Nanobody design against ribosomal protein L29

The target is 50S ribosomal protein L29 from Flavobacteriales: MAQSLTTKKEEFDFIKGDFAAEDAQEIIRHLFTKKISFHELKSFSAQIQFGKSDQDSLDRIKILKNRMSAIEKEILIAKEQSKTVRLSSKIYIELI

The starting nanobody binder, numbered sequentially along its chain: EVQLVESGGGLVQAGGSLRLSCVASGITSDVDGMAWYRQPPGNERDWVATIGILFTMYADSVKGRFTVSRDNAKNTLYLQMNSLEPEDTATYYCWDLFKDIWGQGTLVTVSS

Here is the predicted structure of the unmutated complex.
């Protein structure tokens, strides 16, 4: 009953660990590739159905590609230095 | 600065096969979503196939006969066309989703 007003936010670990550079790169590339694909599908669907691209999805793709590239450069540095990569990420869920 | 150049078109008998290529030239650092469109003589440009980073999609009229693929090392998009029919006759264009650029097209003629 009233609990929905006071207990809507939850937090879950998503990624947490120390990884070899190759494993960190695989995790990062997989995650960003999935997000990019989601927005590509939205943009192509809009183009096919209405003849007009979904600009929000195109903007998200640009941001995601830039972020993936930046993170992969950091992982490459770790690989060249034979260092371990620490990754940490959380998902926060709130019903609004 | 980035240009798309299609090739591989030509005359083919019904039931035959062709493979189209679309080469991206210029400076490109990323793999973009790409599509094939075609324009039959005297008609509007129709969507044929799309390749995203994790998916492909096909128009109903070409499913099972056409396959889109790409070689990222060569910045080349392909369209393998099998079991061609006279209604597949068209100028075929590639399109880059992110850059919103088109190639000049390559003509495919399918004879009966």
């Amino acid at each position: 009953m009233a609990q929905s007003l006071t207990t809507k936010k939850e937090e879950f670990d998503f990624i947490k660990g120390d990884f070899a550079a190759e494993d960190a790169q695989e995790i990062i590339r997989h995650l960003f590739t999935k997000k990019i694909s989601f927005h590509e599908l939205k943009s192509f669907s809009a183009q096919i159905q209405f003849g007009k691209s979904d600009q929000d999805s195109l903007d998200r793709i640009k941001i995601l590609k830039n972020r993936m590239s930046a993170i992969e450069k950091e992982i490459l540095i770790a690989k060249e230095q034979s260092k371990t990569v620490r990754l940490s990420s959380k998902i926060y869920i709130e019903l609004i | 600065e980035v240009q798309l150049v299609e090739s591989g078109g030509g005359l083919v008998q019904a039931g035959g096969s062709l493979r189209l290529s679309c080469v991206a030239s210029g400076i490109t650092s990323d793999v973009d979503g790409m599509a094939w469109y075609r324009q039959p003589p005297g008609n509007e440009r129709d969507w044929v196939a799309t390749i995203g980073i994790l998916f492909t999609m096909y128009a109903d009229s070409v499913k099972g006969r056409f396959t889109v693929s790409r070689d990222n090392a060569k910045n080349t998009l392909y369209l393998q066309m099998n079991s061609l029919e006279p209604e597949d006759t068209a100028t075929y264009y590639c399109w880059d989703l992110f850059k919103d650029i088109w190639g000049q097209g390559t003509l495919v003629t399918v004879s009966s």

All structures and binding effects described here are computed, not measured.

Trial 1. Problem: Binder Gly52 grazes target Glu40, Phe55 rests on target Glu40 and Leu41, and Phe98 on target Lys62. What does Gly52Arg/Phe55Pro/Phe98Ile do to the starting design, the first baseline? Solution: It brings a large predicted loss, with no reliable binding pose. Bulky arginine or rigid proline may distort CDR2, but their effects cannot be separated.

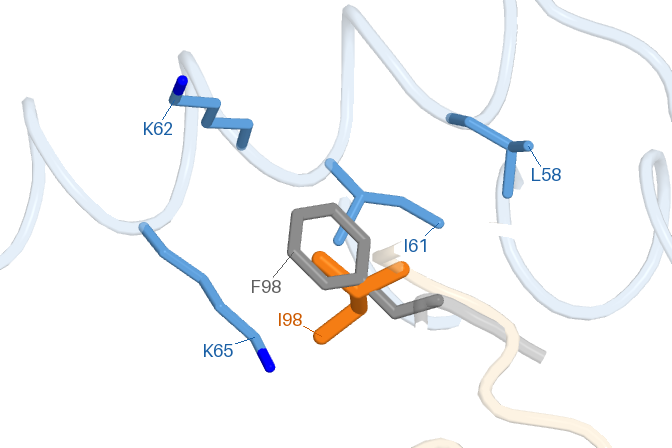
Phe98Ile near target Leu58, Ile61, Lys62 and Lys65, with the old side chain gray, the new one orange and target residues blue. Only one of the repeated predictions is pictured each time, with dashes for its possible hydrogen bonds; some don't hold up in repeat predictions, and the text doesn't count them.

Trial 2. Problem: Binder Gly33 hydrogen-bonds through its backbone to target Glu40, Phe55 touches target Glu40 and Leu41, and Leu97 meets target Ser43, Phe44 and Leu58. How does Gly33Asn/Phe55Leu/Leu97Val fare? Solution: The variant is expected to be a much weaker binder, and its placement is uncertain. Shrinking two hydrophobic side chains may leave gaps, though no single change can be blamed.

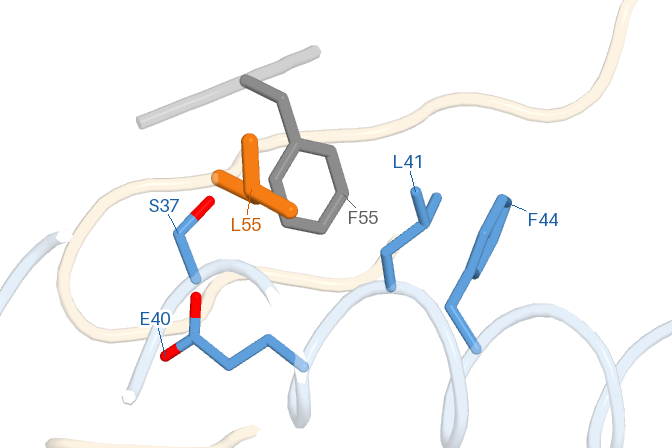
Phe55Leu beside target Ser37, Glu40, Leu41 and Phe44.

Trial 3. Problem: Binder Ile51, in CDR2, only brushes target Phe44. What follows from Ile51Leu? Solution: A predicted loss. The binder sits differently, and Leu51 makes no lasting target contact. Isoleucine's shape may help support the loop.

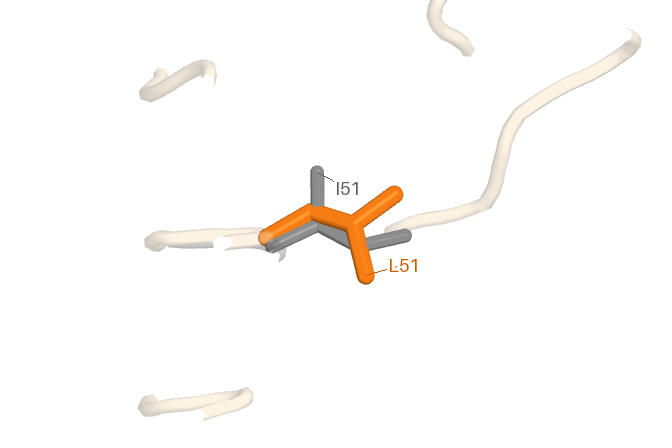
Ile51Leu, with the old binder laid onto the new pose and no target residue close enough to draw.

Trial 4. Problem: Binder Val31, in CDR1, makes a backbone hydrogen bond to target Lys65. What does Val31Leu do? Solution: The predicted loss is large, and no dependable pose emerges. Leucine offers the same backbone, so the contact does not explain this.

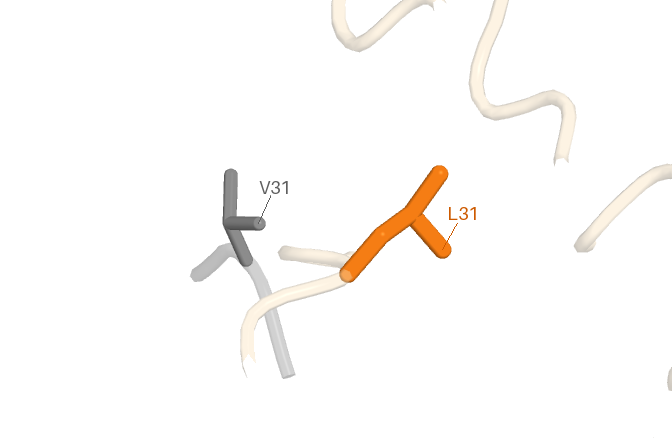
Val31Leu, with the variant laid onto the earlier pose and no target residue close enough to draw.

Trial 5. Problem: Binder Leu54, in CDR2, lies against target Thr33, Lys34 and Ser37. What happens with Leu54Asp? Solution: A predicted gain makes this the baseline. Asp54 still touches Thr33, forms a salt bridge with Lys34 and hydrogen-bonds to Ser37. Binder Phe55 also reaches Ser37, while Gly33 loses its bond to target Glu40. A carboxylate probably suits this polar, positive patch better than a hydrocarbon does.

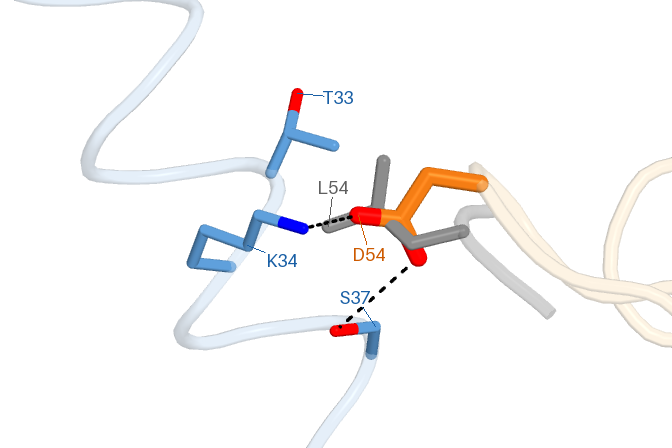
Leu54Asp beside target Thr33, Lys34 and Ser37.

Trial 6. Problem: Binder Gly33 skims target Glu40 and Phe44, Trp95 rests on target Phe44 and Gln47, and Leu97 on target Ser43, Phe44 and Leu58. How does Gly33Ile/Trp95Arg/Leu97Lys compare? Solution: It is expected to be a far weaker binder and has no trustworthy pose. Burying charges against Phe44 could be costly, as could crowding at binder position 33.

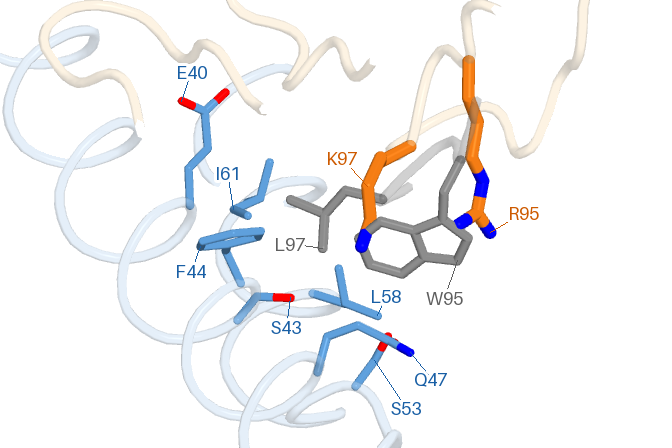
Leu97Lys and Trp95Arg near target Ser43, Phe44, Gln47 and Leu58.

Trial 7. Problem: Binder Leu97, in CDR3, nestles against target Ser43, Phe44 and Leu58. What does its isomer do in Leu97Ile? Solution: The result is a large predicted loss. Ile97 keeps all those partners, but binder Phe98 leaves target Lys62. Branching nearer the backbone may shift the loop, although the contacts hardly account for so large an effect.

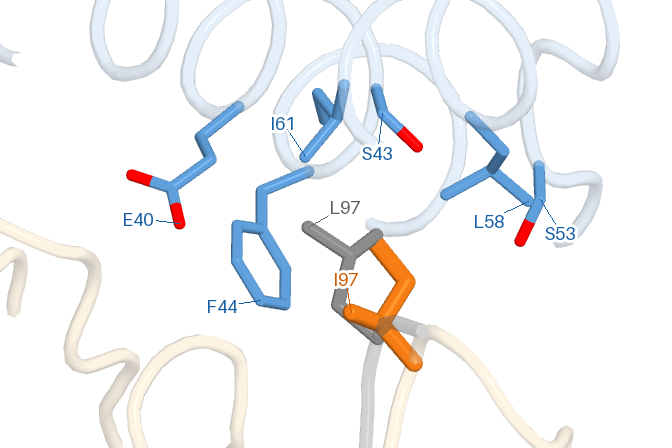
Leu97Ile near target Ser43, Phe44 and Leu58.

Trial 8. Problem: Binder Thr50, in CDR2, sits against target Phe44. What comes of Thr50Ala? Solution: The variant is expected to be a stronger binder and becomes the baseline. Ala50 still touches Phe44. A small methyl group may fit beside the ring more easily, with no hydroxyl to bury.

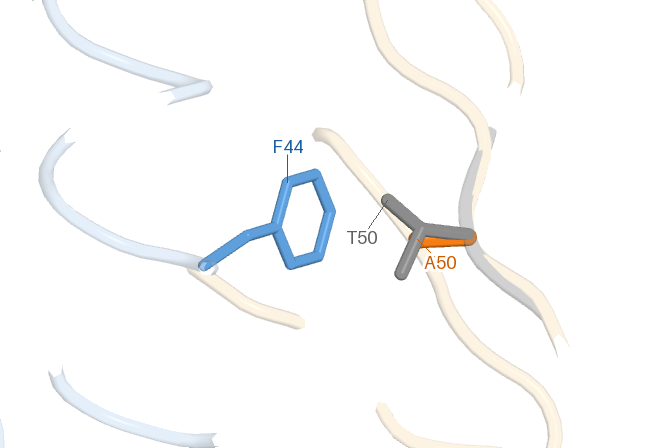
Thr50Ala beside target Phe44.

Trial 9. Problem: Binder Phe55 now covers target Ser37, Glu40, Leu41 and Phe44. Trp95 meets target Phe44 and Gln47, and Leu97 meets target Glu40, Ser43, Phe44 and Leu58. What does Phe55Val/Trp95Thr/Leu97Gln do? Solution: Together they give a large predicted loss. Val55 loses Glu40, Thr95 has no stable contact, and Gln97 trades its packing for a hydrogen bond to Gln47. Binder Met57 reaches Phe44, but probably cannot replace the lost hydrophobic cover.

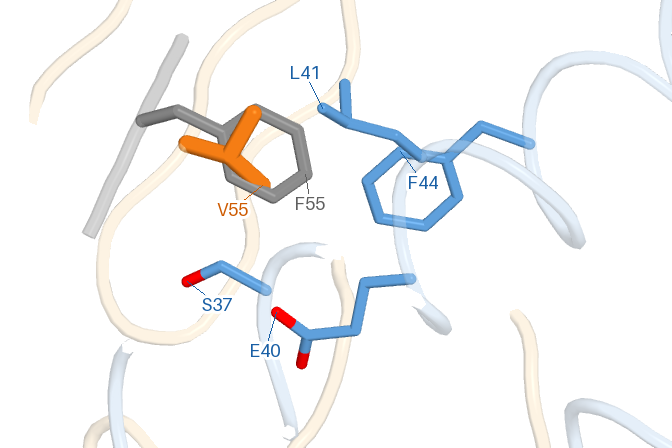
Phe55Val beside target Ser37, Glu40, Leu41 and Phe44.

Trial 10. Problem: Binder Ile53, in CDR2, touches target Thr33, Ile36, Ser37 and Glu40, with a backbone hydrogen bond to Glu40. How does Ile53Ala fare? Solution: There is a predicted loss. Ala53 keeps only the backbone bond, while binder Asp54 gains a backbone bond to Ser37. In this setting, the lost packing seems to go uncompensated.

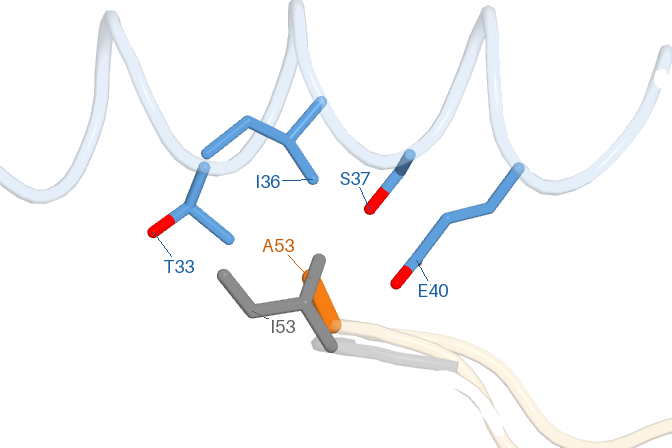
Ile53Ala beside target Thr33, Ile36, Ser37 and Glu40.

Trial 11. Problem: Binder Ile51 makes only glancing contact with target Phe44. What about Ile51Lys? Solution: This is expected to be a weaker binder. Lys51 remains marginal to the interface, but binder Asp32 comes near the like-charged target Glu40, and Val31 loses its bond to target Lys65. As with leucine, the effect looks indirect, perhaps through loop positioning.

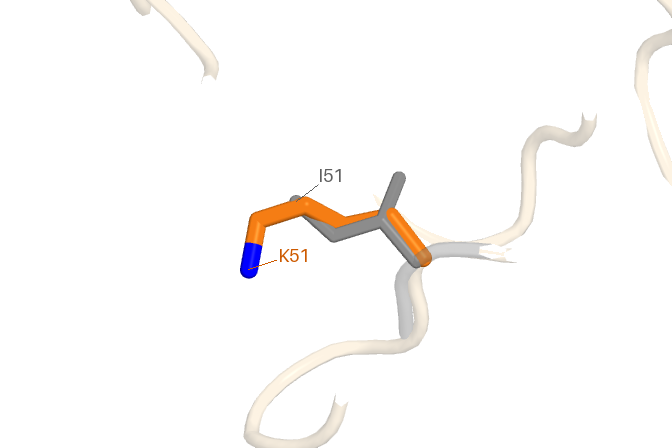
Ile51Lys, with no target residue close enough to draw.

Trial 12. Problem: Binder Asp54 touches target Thr33, pairs with Lys34 and hydrogen-bonds to Ser37. What does the reversal Asp54Leu do? Solution: It gives a predicted loss. Leu54 leans on Lys34 and Ser37 but can make neither polar bond, which likely explains the difference.

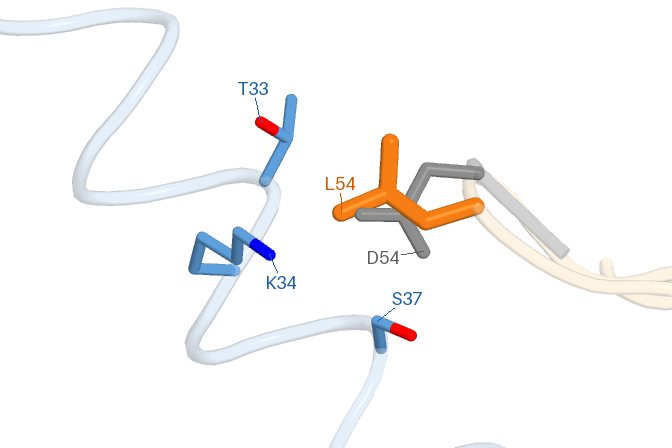
Asp54Leu beside target Thr33, Lys34 and Ser37.

Trial 13. Problem: Binder Ala35 grazes target Phe44, Leu97 contacts target Glu40, Ser43, Phe44 and Leu58, and Phe98 contacts target Leu58 and Lys62. How does Ala35Leu/Leu97Asp/Phe98Trp compare? Solution: The predicted loss is large, with no credible pose. Aspartate seems ill suited to a hydrophobic site near Glu40, though the two larger side chains could also clash.

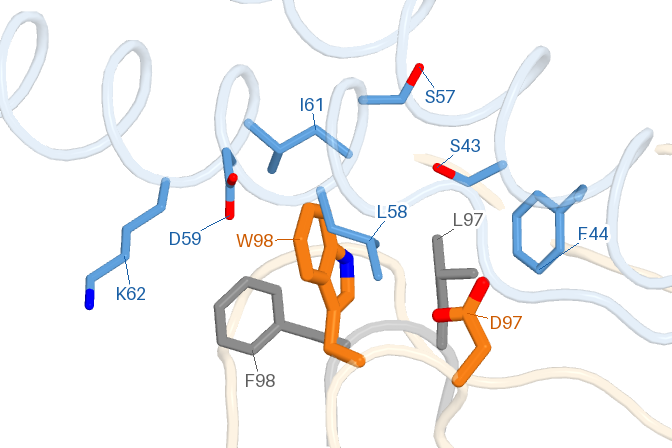
Leu97Asp and Phe98Trp near target Ser43, Phe44, Leu58 and Lys62, with the variant laid onto the earlier pose.

Trial 14. Problem: Binder Asp32 forms a salt bridge with target Lys65. Phe55 covers target Ser37, Glu40, Leu41 and Phe44, and Phe98 touches target Leu58 and Lys62. What does Asp32Tyr/Phe55Leu/Phe98Val do? Solution: Predicted binding is about the same, so the baseline stays. Tyr32 lies along target Ile61, Lys62 and Lys65, Leu55 keeps Glu40 and Leu41, and Val98 meets Ile61 and Lys62. Binder Met57 gains Phe44, while Asp54 loses its bond to Ser37. New packing may offset the lost contacts.

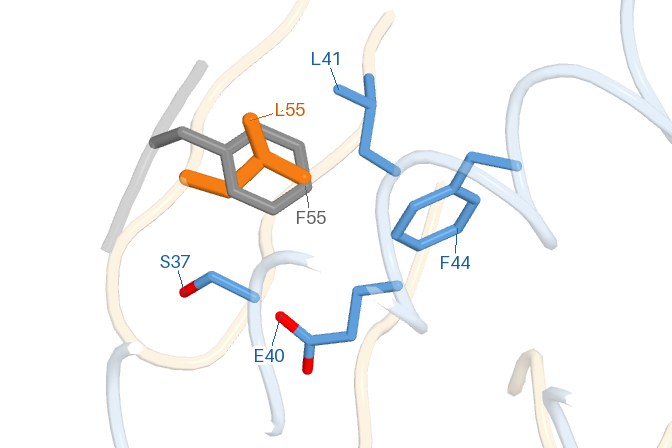
Phe55Leu beside target Ser37, Glu40, Leu41 and Phe44.

Trial 15. Problem: The ring of binder Phe55, in CDR2, spans target Ser37, Glu40, Leu41 and Phe44. What follows from Phe55Arg? Solution: A weaker binder is expected. Arg55 hydrogen-bonds to Ser37 but gives up the packing, and binder Met57 picks up Phe44. Nonpolar cover for Leu41 appears more useful than the new bond.

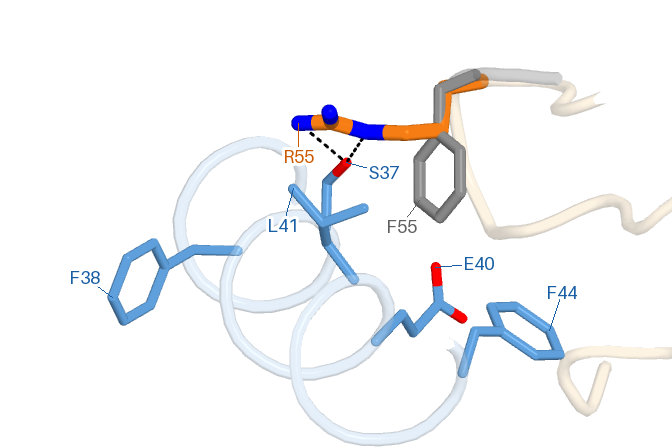
Phe55Arg beside target Ser37, Glu40, Leu41 and Phe44.

Trial 16. Problem: Binder Asp54 engages target Thr33, Lys34 and Ser37. How does Asp54Ser fare? Solution: The outcome is a predicted loss. Ser54 hydrogen-bonds to Ser37 but loses Thr33 and the Lys34 salt bridge. Taken with the leucine result, this suggests that the negative charge matters beyond polarity alone.

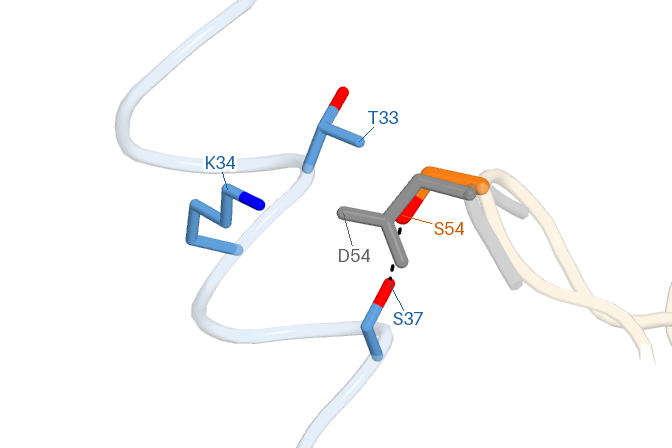
Asp54Ser beside target Thr33, Lys34 and Ser37.

Trial 17. Problem: Binder Gly52, in CDR2, lightly brushes target Glu40 and Phe44. What does Gly52Asn do? Solution: It is expected to be a weaker binder. Asn52 hydrogen-bonds to target Ser37 and Glu40, and binder Gly33 regains its bond to Glu40. However, binder Ile53 loses its packing with target Ile36 and its bond to Glu40, and Val31 lets go of target Lys65. Making room for a side chain probably displaces these residues.

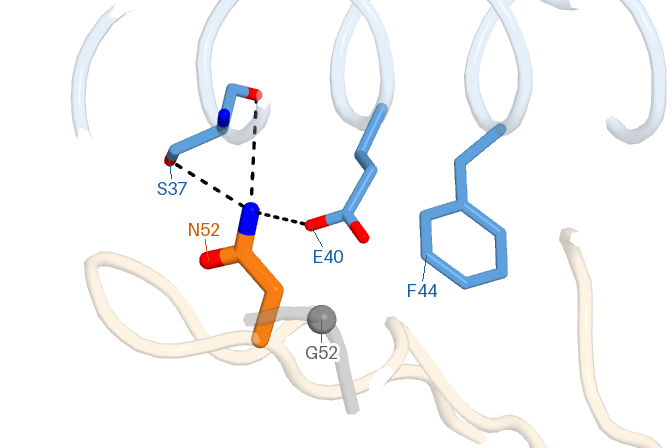
Gly52Asn beside target Ser37, Glu40 and Phe44.

Trial 18. Problem: Binder Gly33 skims target Glu40 and Phe44. Ile53 touches target Thr33, Ile36, Ser37 and Glu40, and Phe98 touches target Leu58 and Lys62. What comes of Gly33Ser/Ile53Ala/Phe98Leu? Solution: A predicted gain carries all three into the baseline. Ser33 contacts and hydrogen-bonds to Glu40, Ala53 keeps Ile36 and its backbone bond to Glu40, and Leu98 adds target Ile61 to its partners. Target Lys65 trades its bond to binder Val31 for a salt bridge with Asp30. Since Ile53Ala alone gave a predicted loss, the other changes may outweigh it or alter its fit, but neither is tested alone.

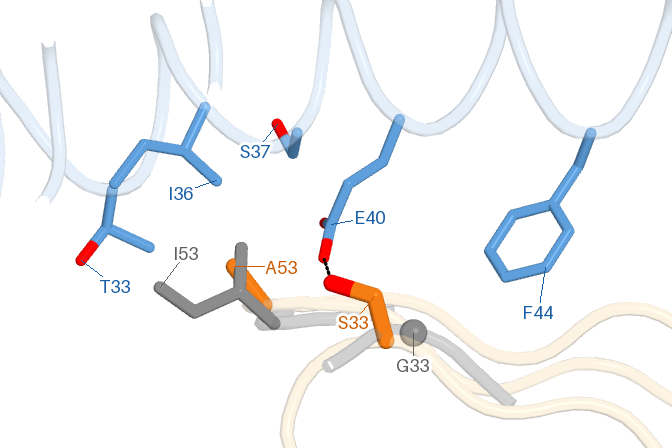
Ile53Ala and Gly33Ser near target Thr33, Ile36, Ser37, Glu40 and Phe44.

Trial 19. Problem: Binder Asp30, in CDR1, forms a salt bridge with target Lys65. What does Asp30Trp do? Solution: It brings a predicted loss. Trp30 finds no consistent partner. Binder Ser33 hydrogen-bonds to Lys65 and Leu98 rests against it, but these apparently do not replace the charge pair.

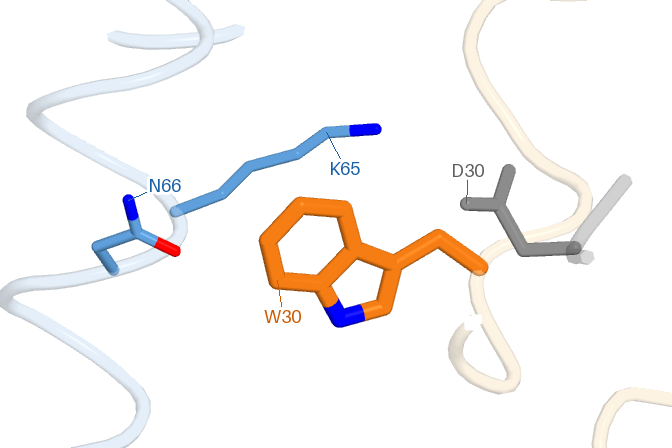
Asp30Trp near target Lys65 and Asn66.

The best design, from trial 18, carries Gly33Ser/Thr50Ala/Ile53Ala/Leu54Asp/Phe98Leu. It has a confidently modelled interface and a large predicted gain over the start.

Its sequence is: EVQLVESGGGLVQAGGSLRLSCVASGITSDVDSMAWYRQPPGNERDWVAAIGADFTMYADSVKGRFTVSRDNAKNTLYLQMNSLEPEDTATYYCWDLLKDIWGQGTLVTVSS

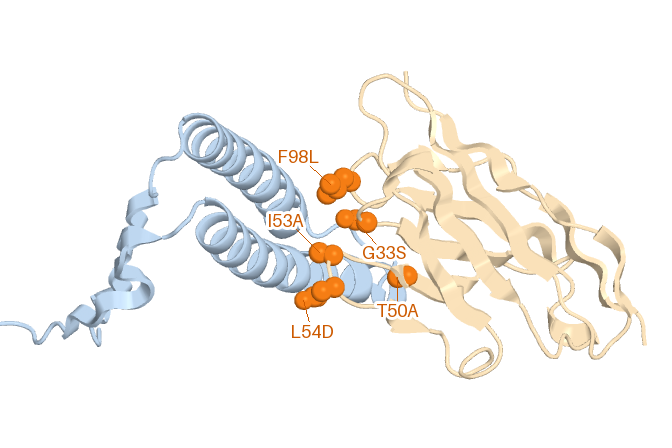
The whole final complex, with the target pale blue, the binder pale orange and side chains that differ from the start as orange spheres.

On this helical target surface, the predictions favor a hydrophobic center with acidic residues at its edges. Target Phe44 is surrounded by a small binder Ala50 and the larger Phe55, Trp95 and Leu97. Binder Met57 covers target Leu41, framework Trp47 covers target Ile48, and Leu98 reaches target Leu58, Ile61 and Lys62. At the edges, binder Asp54 pairs with target Lys34 and Ser37, while Asp30 and Asp32 pair with target Lys65. Target Glu40 takes hydrogen bonds from binder Ser33 and the Ala53 backbone, both present in a combination whose parts cannot be credited separately.

The predictions argue against charged side chains in the hydrophobic center and against removing the acids at binder positions 30 and 54. They also favor keeping binder Val31, Ile51, Gly52 and Leu97, where even modest replacements bring predicted losses. Extra hydrogen bonds do not appear to pay when they cost existing packing.